# Mutations in a minibinder against a Thalassospira DUF3168 domain-containing protein

Target sequence: MSSLDLQKAIVTLLDGVLSCPVYDDVPDDAQYPYVVVDADLVSNSRALDQYRETVMVYLSIWSDYAGRKEVKQIADTIRTATENTRPAMDSGVCENLRFERVTTSKDVDGTTYTGRVTLRAIIRP

Starting binder: MIDFEKMSDREIVLAYLRQFPEEFPEFSPEALEDLDPEEQAEYGFLVKQARHYAKRHPEAIARAAAQ

Modelled complex:
């Protein structure tokens, strides 16, 4: 349950700052750009101690802008919104959320740019 | 054309990585049985990215899988 509350908290946070949609299940007709949040946070959670868990949260950024500018701008907005923050959860407490890593990539056709973002959270379920 | 649902997770990830040669996963695609928990999480997410890309760009994945 706490991982689902964390995912909801992150989606709510990002919806509030991004100008593009944030999805956990991408509609068939979705238009670039958008951000996808990994829905399976339960499998990415590990005990930190008897009270807390560390949770890895993966996001992907999808863009067809000609160049890395759009993906990098979205990634920077995510970094600013998530680095060293404590988003409210419906139950449990997120003690810390941080922006751990981003990489950007371009497909060989030069039409699709992606960003792969890793966030890390410490939660009290 | 290509039935991506019949491709294994390993096959679609390899095709995806051919399409995105700048990707440098922390896991080893050649040694999936030896992944630690963080590597397993990254692999699982990359499988989802690869399948999403395949739905959006089926011809690109078809070309990559044929290499």
């Amino acid at each position: 349950m706490s991982s689902l509350d964390l995912q909801k908290a992150i989606v709510t946070l990002l919806d509030g700052v991004l100008s593009c949609p944030v999805y956990d299940d991408v509609p068939d007709d979705a238009q670039y750009p958008y951000v996808v949040v990994d829905a399976d946070l339960v499998s990415n959670s590990r005990a930190l101690d008897q009270y807390r868990e560390t949770v890895m949260v993966y996001l992907s950024i999808w863009s067809d802008y000609a160049g890395r500018k759009e993906v990098k701008q979205i990634a920077d907005t995510i970094r600013t919104a998530t680095e060293n923050t404590r988003p409210a959860m419906d139950s449990g407490v997120c003690e810390n959320l941080r922006f751990e890593r981003v990489t950007t990539s371009k497909d060989v056709d030069g039409t699709t740019y992606t960003g792969r973002v890793t966030l890390r959270a410490i939660i009290r379920p | 054309m290509i039935d991506f649902e019949k491709m294994s997770d390993r096959e679609i990830v390899l095709a995806y990585l051919r399409q995105f040669p700048e990707e440098f996963p922390e896991f080893s695609p050649e040694a999936l049985e030896d992944l630690d928990p963080e590597e397993q999480a990254e692999y699982g997410f990359l499988v989802k990215q690869a399948r999403h890309y395949a739905k959006r760009h089926p011809e690109a994945i078809a070309r990559a899988a044929a290499q």

All structures and binding effects described here were predicted by computation, and none was measured experimentally.

## Round 1: A to Y at position 41, R to Y at position 56

In the binder's third helix, A41 rested on target Y58, while R56 hydrogen-bonded to target Y34 and the A30 backbone and lay against Y32. The variant scored far below the starting design, which remained the running best. The new tyrosines reached target N44 and the P27 backbone instead, suggesting that neither ring fitted the original site.

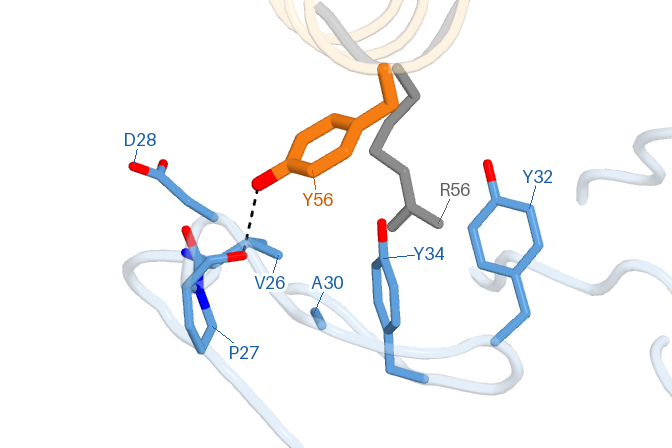
R to Y at position 56 near target A30, Y32 and Y34, with the old side chain gray, the new one orange and target residues blue. These views use one predicted model apiece and draw its polar contacts as dashes; some don't hold up in repeat predictions, and the text doesn't count them.

## Round 2: F to R at position 45, R to Q at position 63

Binder F45, in the third helix, covered target D38, Y58, L59, S60 and R116; R63, in the fourth, paired with target D109. The mutations were predicted to be strongly deleterious and were discarded. No reliable pose emerged, perhaps because a charge replaced a well-packed ring beside target R116, although the removed salt bridge could also have mattered.

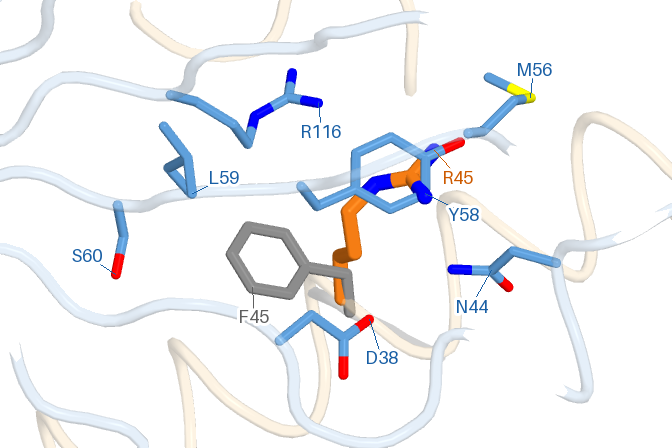
F to R at position 45, overlaid on the earlier pose, with target D38, Y58, S60 and R116.

## Round 3: P to A at position 21, E to A at position 42

The binder's loop residue P21 touched target V108, and helical E42 formed a salt bridge with target R116. This pair ranked far worse than the running best. A21 had no lasting contact, and A42 leaned on target Y58. Losing proline's rigidity, the charge pair or both may have been responsible.

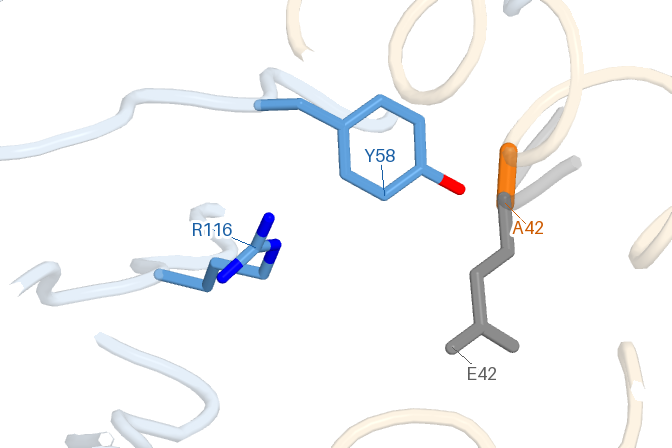
E to A at position 42, beside target Y58 and R116.

## Round 4: Q to K at position 19, E to Q at position 22

Binder Q19, in the first helix, hydrogen-bonded to target D109 and, backbone to backbone, to V108. Loop residue E22 engaged target R68 and the K106 backbone. The change was predicted to be neutral and was not kept. K19 retained the backbone bond and paired with target D107 and D109, while Q22 hydrogen-bonded to R68. Binder R63 lost its bridge to target D109, so gains and losses may have cancelled.

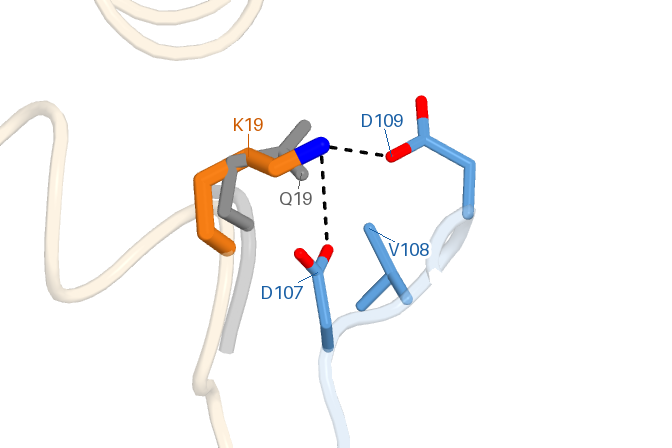
Q to K at position 19, with target D107, V108 and D109.

## Round 5: E to G at position 22, E to R at position 42

Both binder glutamates formed salt bridges, E22 with target R68 and E42 with target R116. Their replacement scored far below the running best. G22 made no stable contact, R42 only grazed target Y58, and binder E23 lost its own bridge to R116. A positive charge probably suited this arginine-rich surface poorly, and glycine may have loosened the loop.

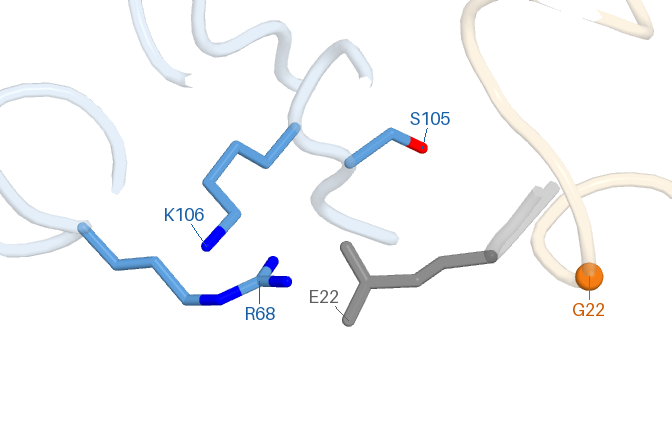
E to G at position 22, near target R68, S105 and K106.

## Round 6: Q to K at position 19, L to Q at position 46

Binder Q19 bonded to target V108 and D109, whereas L46, in the third helix, only brushed target R116. The variant ranked much worse. K19 now merely rested on V108, Q46 had no persistent contact, and binder Y53 lost target D107. Since K19 had been tolerated in round 4, leucine may have supported the binder's own fold, though neither mutation was tested alone.

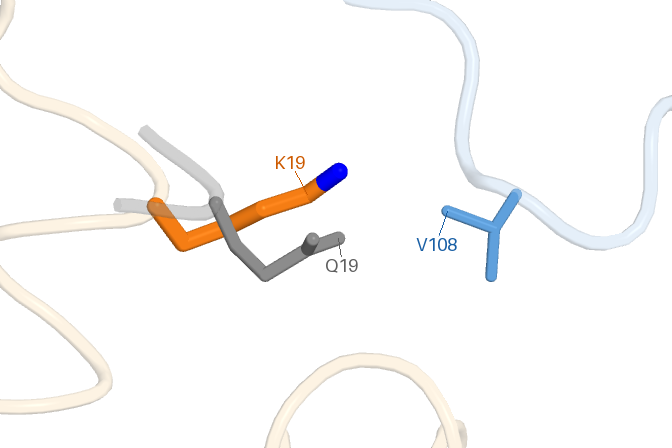
Q to K at position 19 beside target V108, with the old binder overlaid on the new pose.

## Round 7: E to L at position 23, K to E at position 48

In the binder's loop, E23 bonded to target S105 and R116; in its third helix, K48 paired with target D38. The predicted effect was strongly deleterious, and the binder could not be placed with confidence. Repulsion between the new glutamate and target D38 was plausible, but the leucine's share was unknown.

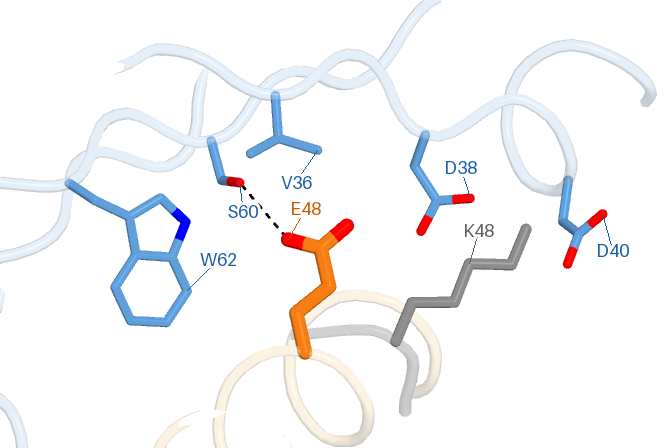
K to E at position 48, near target D38, D40 and W62.

## Round 8: E to F at position 38, E to K at position 42

These third-helix glutamates of the binder paired with target R120 and R116, respectively. The mutant fell far below the running best. F38 lay against target R46, and K42 scarcely reached target Y58. Both salt bridges were gone, apparently costing more than the ring's packing returned.

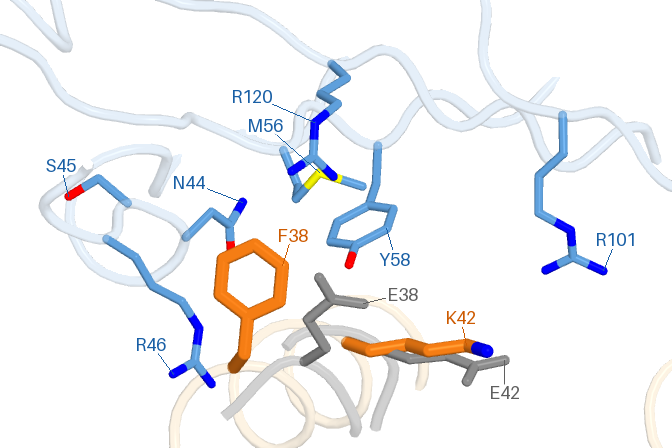
E to F at position 38 and E to K at position 42, with target R46, Y58 and R120.

## Round 9: E to P at position 22, H to Y at position 57

Binder E22 held target R68 and the K106 backbone, while H57, in a later loop, hydrogen-bonded to target Y32 and T112. The variant ranked worse and was dropped. P22 made no sustained contact, and Y57 only skimmed histidine's partners. Binder E23 switched from target R116 to R68, which may have offset part of the loss.

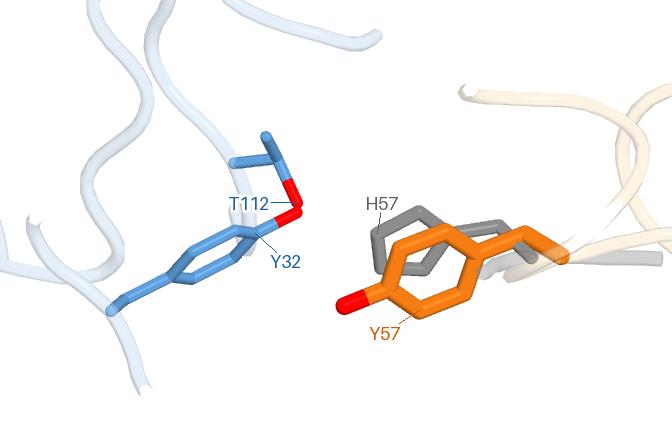
H to Y at position 57, beside target Y32 and T112.

## Round 10: E to D at position 26, A to N at position 41

The binder's loop residue E26 paired with target R101, and A41 sat against target Y58. Together the mutations were predicted to be highly deleterious. The binder shifted: D26 had no regular partner, N41 met target S43, and the backbone bond to target V108 broke. Aspartate may have been too short, or asparagine too bulky.

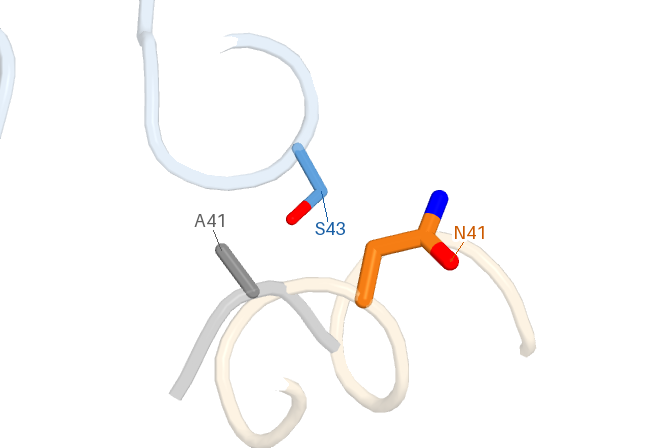
A to N at position 41 near target S43, with the old binder overlaid on the new pose.

## Round 11: K to E at position 55, R to D at position 63

Binder K55, in the third helix, paired with target D28, and R63 with target D109. Reversing both charges scored far below the running best, still the starting design. No dependable pose was found, probably because each attraction had become a repulsion between acids.

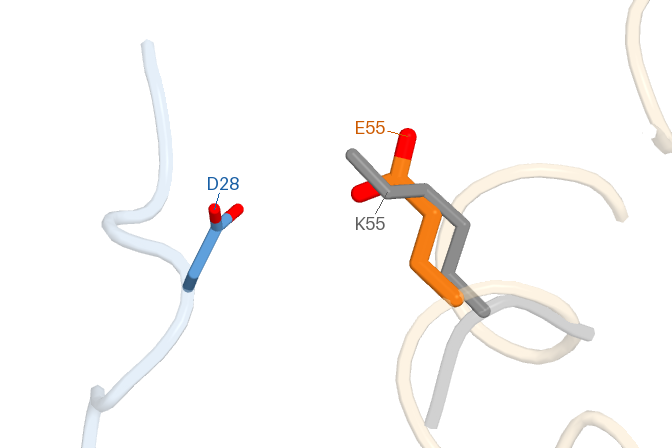
K to E at position 55, with target D28.

## Round 12: E to A at position 23, F to Y at position 24

Within the binder's loop, E23 bonded to target S105 and R116, while F24 made only marginal contact with R116. The pair was predicted to be beneficial and became the running best. A23 hydrogen-bonded to R116 through its backbone, and Y24 packed against that arginine. Binder E26 also paired with R116, and binder Y16 reached target W62. The smaller residue may have let the loop settle around the arginine, but the mutations' contributions could not be separated.

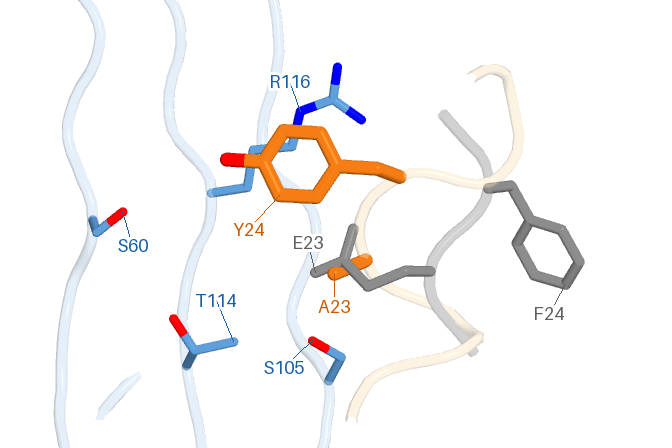
E to A at position 23 and F to Y at position 24, with target S105, T114 and R116.

## Round 13: Y to W at position 24, R to E at position 56

Binder Y24 lay against target R116, and R56 engaged target A30, Y32 and Y34. This variant ranked far worse than the new running best and yielded no trustworthy pose. Tryptophan might have crowded the loop, while glutamate could not reproduce arginine's hydrogen-bond donation.

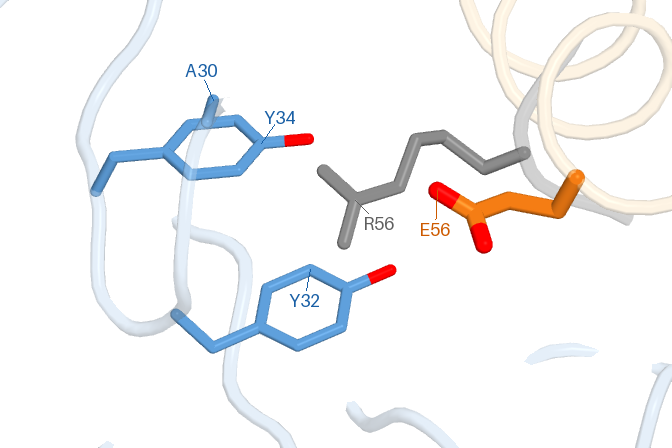
R to E at position 56, near target A30, Y32 and Y34.

## Round 14: Q to V at position 19, A to S at position 41

Binder Q19 bonded to target D109 and the V108 backbone, and A41 now rested on target D40. The variant scored above the running best and replaced it. V19 preserved the backbone bond and packed against target D107. S41 hydrogen-bonded to target D40 and Y58, and binder F20 gained target W62. Serine seemingly added polarity without the bulk of tyrosine or asparagine, though valine could equally have contributed.

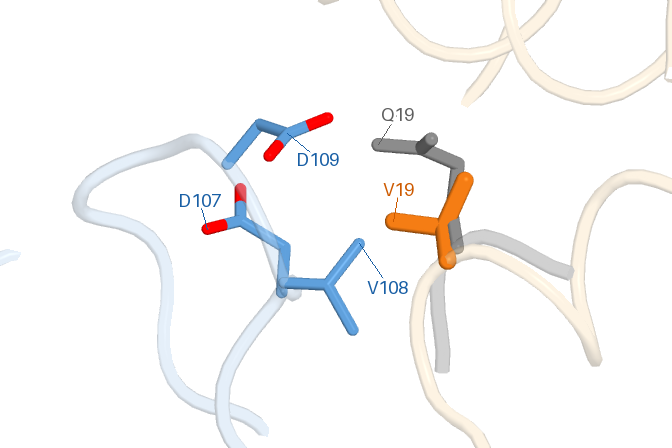
Q to V at position 19, with target D107, V108 and D109.

## Round 15: F to A at position 20, Q to E at position 49

The binder's loop residue F20 spanned target W62, S105 to D107, T112 and T114; Q49, in the third helix, hydrogen-bonded to target S60 and W62. The mutations were predicted to be deleterious and were not retained. A20 barely reached the target, while E49 traded those hydrogen bonds for packing on W62 and a bridge to target R116. The bridge probably could not repay the lost aromatic packing and hydrogen bonds.

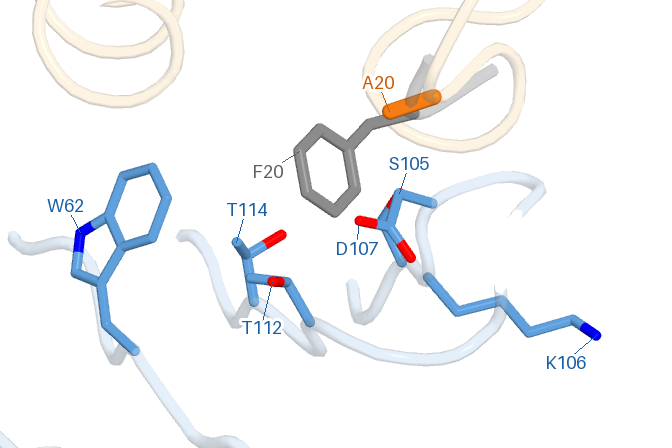
F to A at position 20, with target W62, S105, D107 and T114.

## Round 16: S to A at position 41, Q to F at position 49

Binder S41 hydrogen-bonded to target D40 and Y58, and Q49 to target S60 and W62. The resulting design ranked much worse. A41 and F49 still packed against those partners but lacked the hydrogen bonds, and binder Y16 and F20 lost target W62. The new ring may have displaced them.

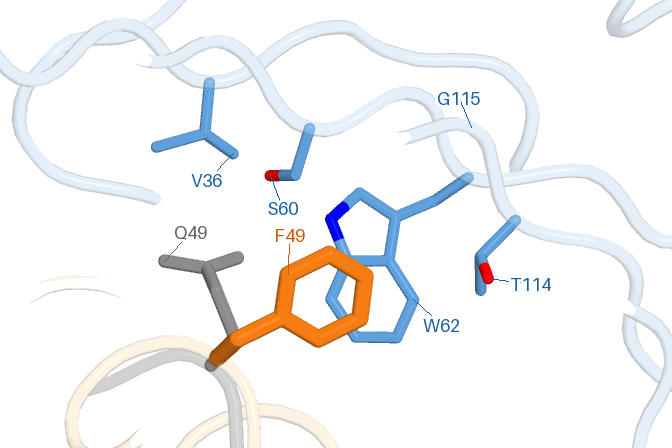
Q to F at position 49, near target S60, W62 and T114.

## Round 17: F to H at position 20, E to D at position 38

Binder F20 covered the patch between target W62 and D107, while E38 touched target V42 and paired with R120. The variant scored well below the running best, a large drop. D38 kept its salt bridge but lost V42. H20 hydrogen-bonded to target S105 and the D107 backbone but lost W62, T112 and T114, suggesting that polar bonds substituted poorly for broad packing.

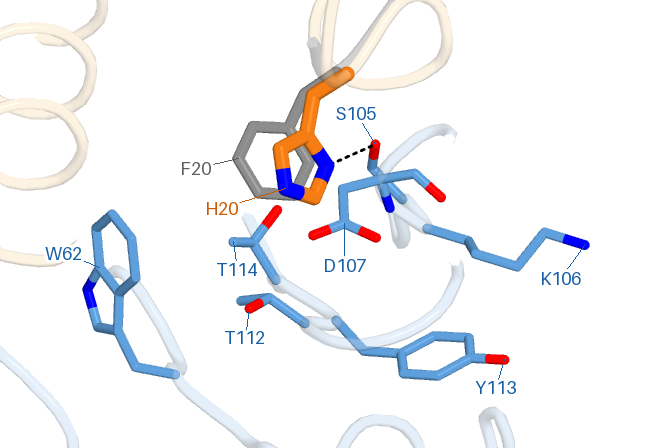
F to H at position 20, with target W62, S105, D107 and T114.

## Round 18: E to R at position 22, E to D at position 42

Binder E22 paired with target R68 and touched S105; E42 paired with target R116 and contacted Y58. A strongly deleterious effect was predicted. The binder moved, leaving R22 and D42 just brushing target T103 and S43, respectively. Arginine may have been repelled by R68, and aspartate may have fallen short of R116.

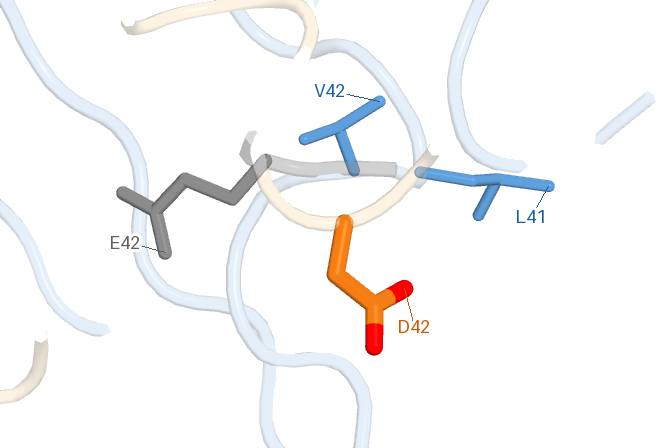
E to D at position 42 near target L41 and V42, with the old binder overlaid on the new pose.

## Round 19: A to W at position 23, E to D at position 42

The backbone of binder A23 hydrogen-bonded to target T103 and R116, and E42 engaged target Y58 and R116. This combination ranked far worse. In a shifted pose, W23 took the place of binder Y24 against R116, while D42 hardly touched Y58. Tryptophan's bulk and aspartate's shorter reach were both plausible causes.

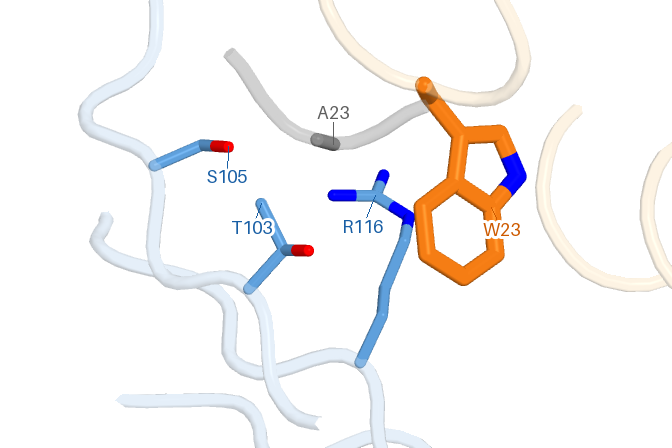
A to W at position 23, with target T103, S105 and R116.

## The final design

The best design overall came from round 14 and carried Q to V at position 19, E to A at position 23, F to Y at position 24 and A to S at position 41. It ranked better than the start, with a confidently predicted interface.

Final binder: MIDFEKMSDREIVLAYLRVFPEAYPEFSPEALEDLDPEEQSEYGFLVKQARHYAKRHPEAIARAAAQ

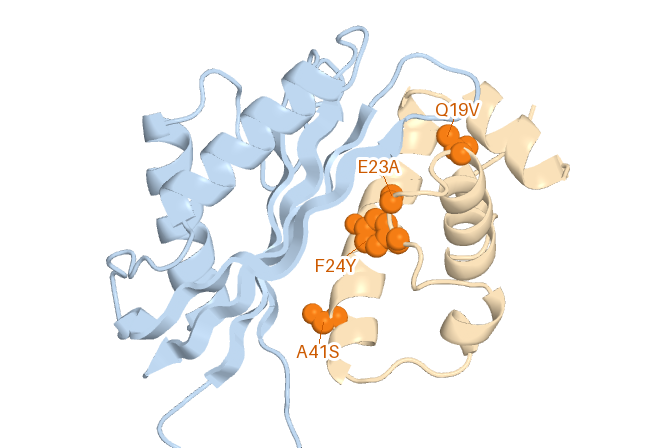
The final complex, with the target pale blue, the binder pale orange and the side chains differing from the start as orange spheres.

## What the predictions favored

Because mutations came in pairs, preferences at individual positions remained inferences. The predictions favored phenylalanines at binder positions 20 and 45, covering the target's strands around W62 and Y58, with hydrogen-bonding Q49, R56 and H57 alongside. Around target R116, they favored small A23, aromatic Y24 and glutamates at binder positions 26 and 42; every variant replacing E42 ranked far worse, even with aspartate.

The other charges were best kept complementary: binder E22 and E38 facing target R68 and R120, and binder K48, K55 and R63 facing target D38, D28 and D109. Binder position 41 appeared to suit a small hydroxyl-bearing side chain, while position 19 accepted varied residues provided its backbone bond to target V108 survived. The predictions argued against charge reversals at salt bridges, shortened glutamates, bulky residues at binder positions 23 and 41, and replacing P21, L46 or either central phenylalanine.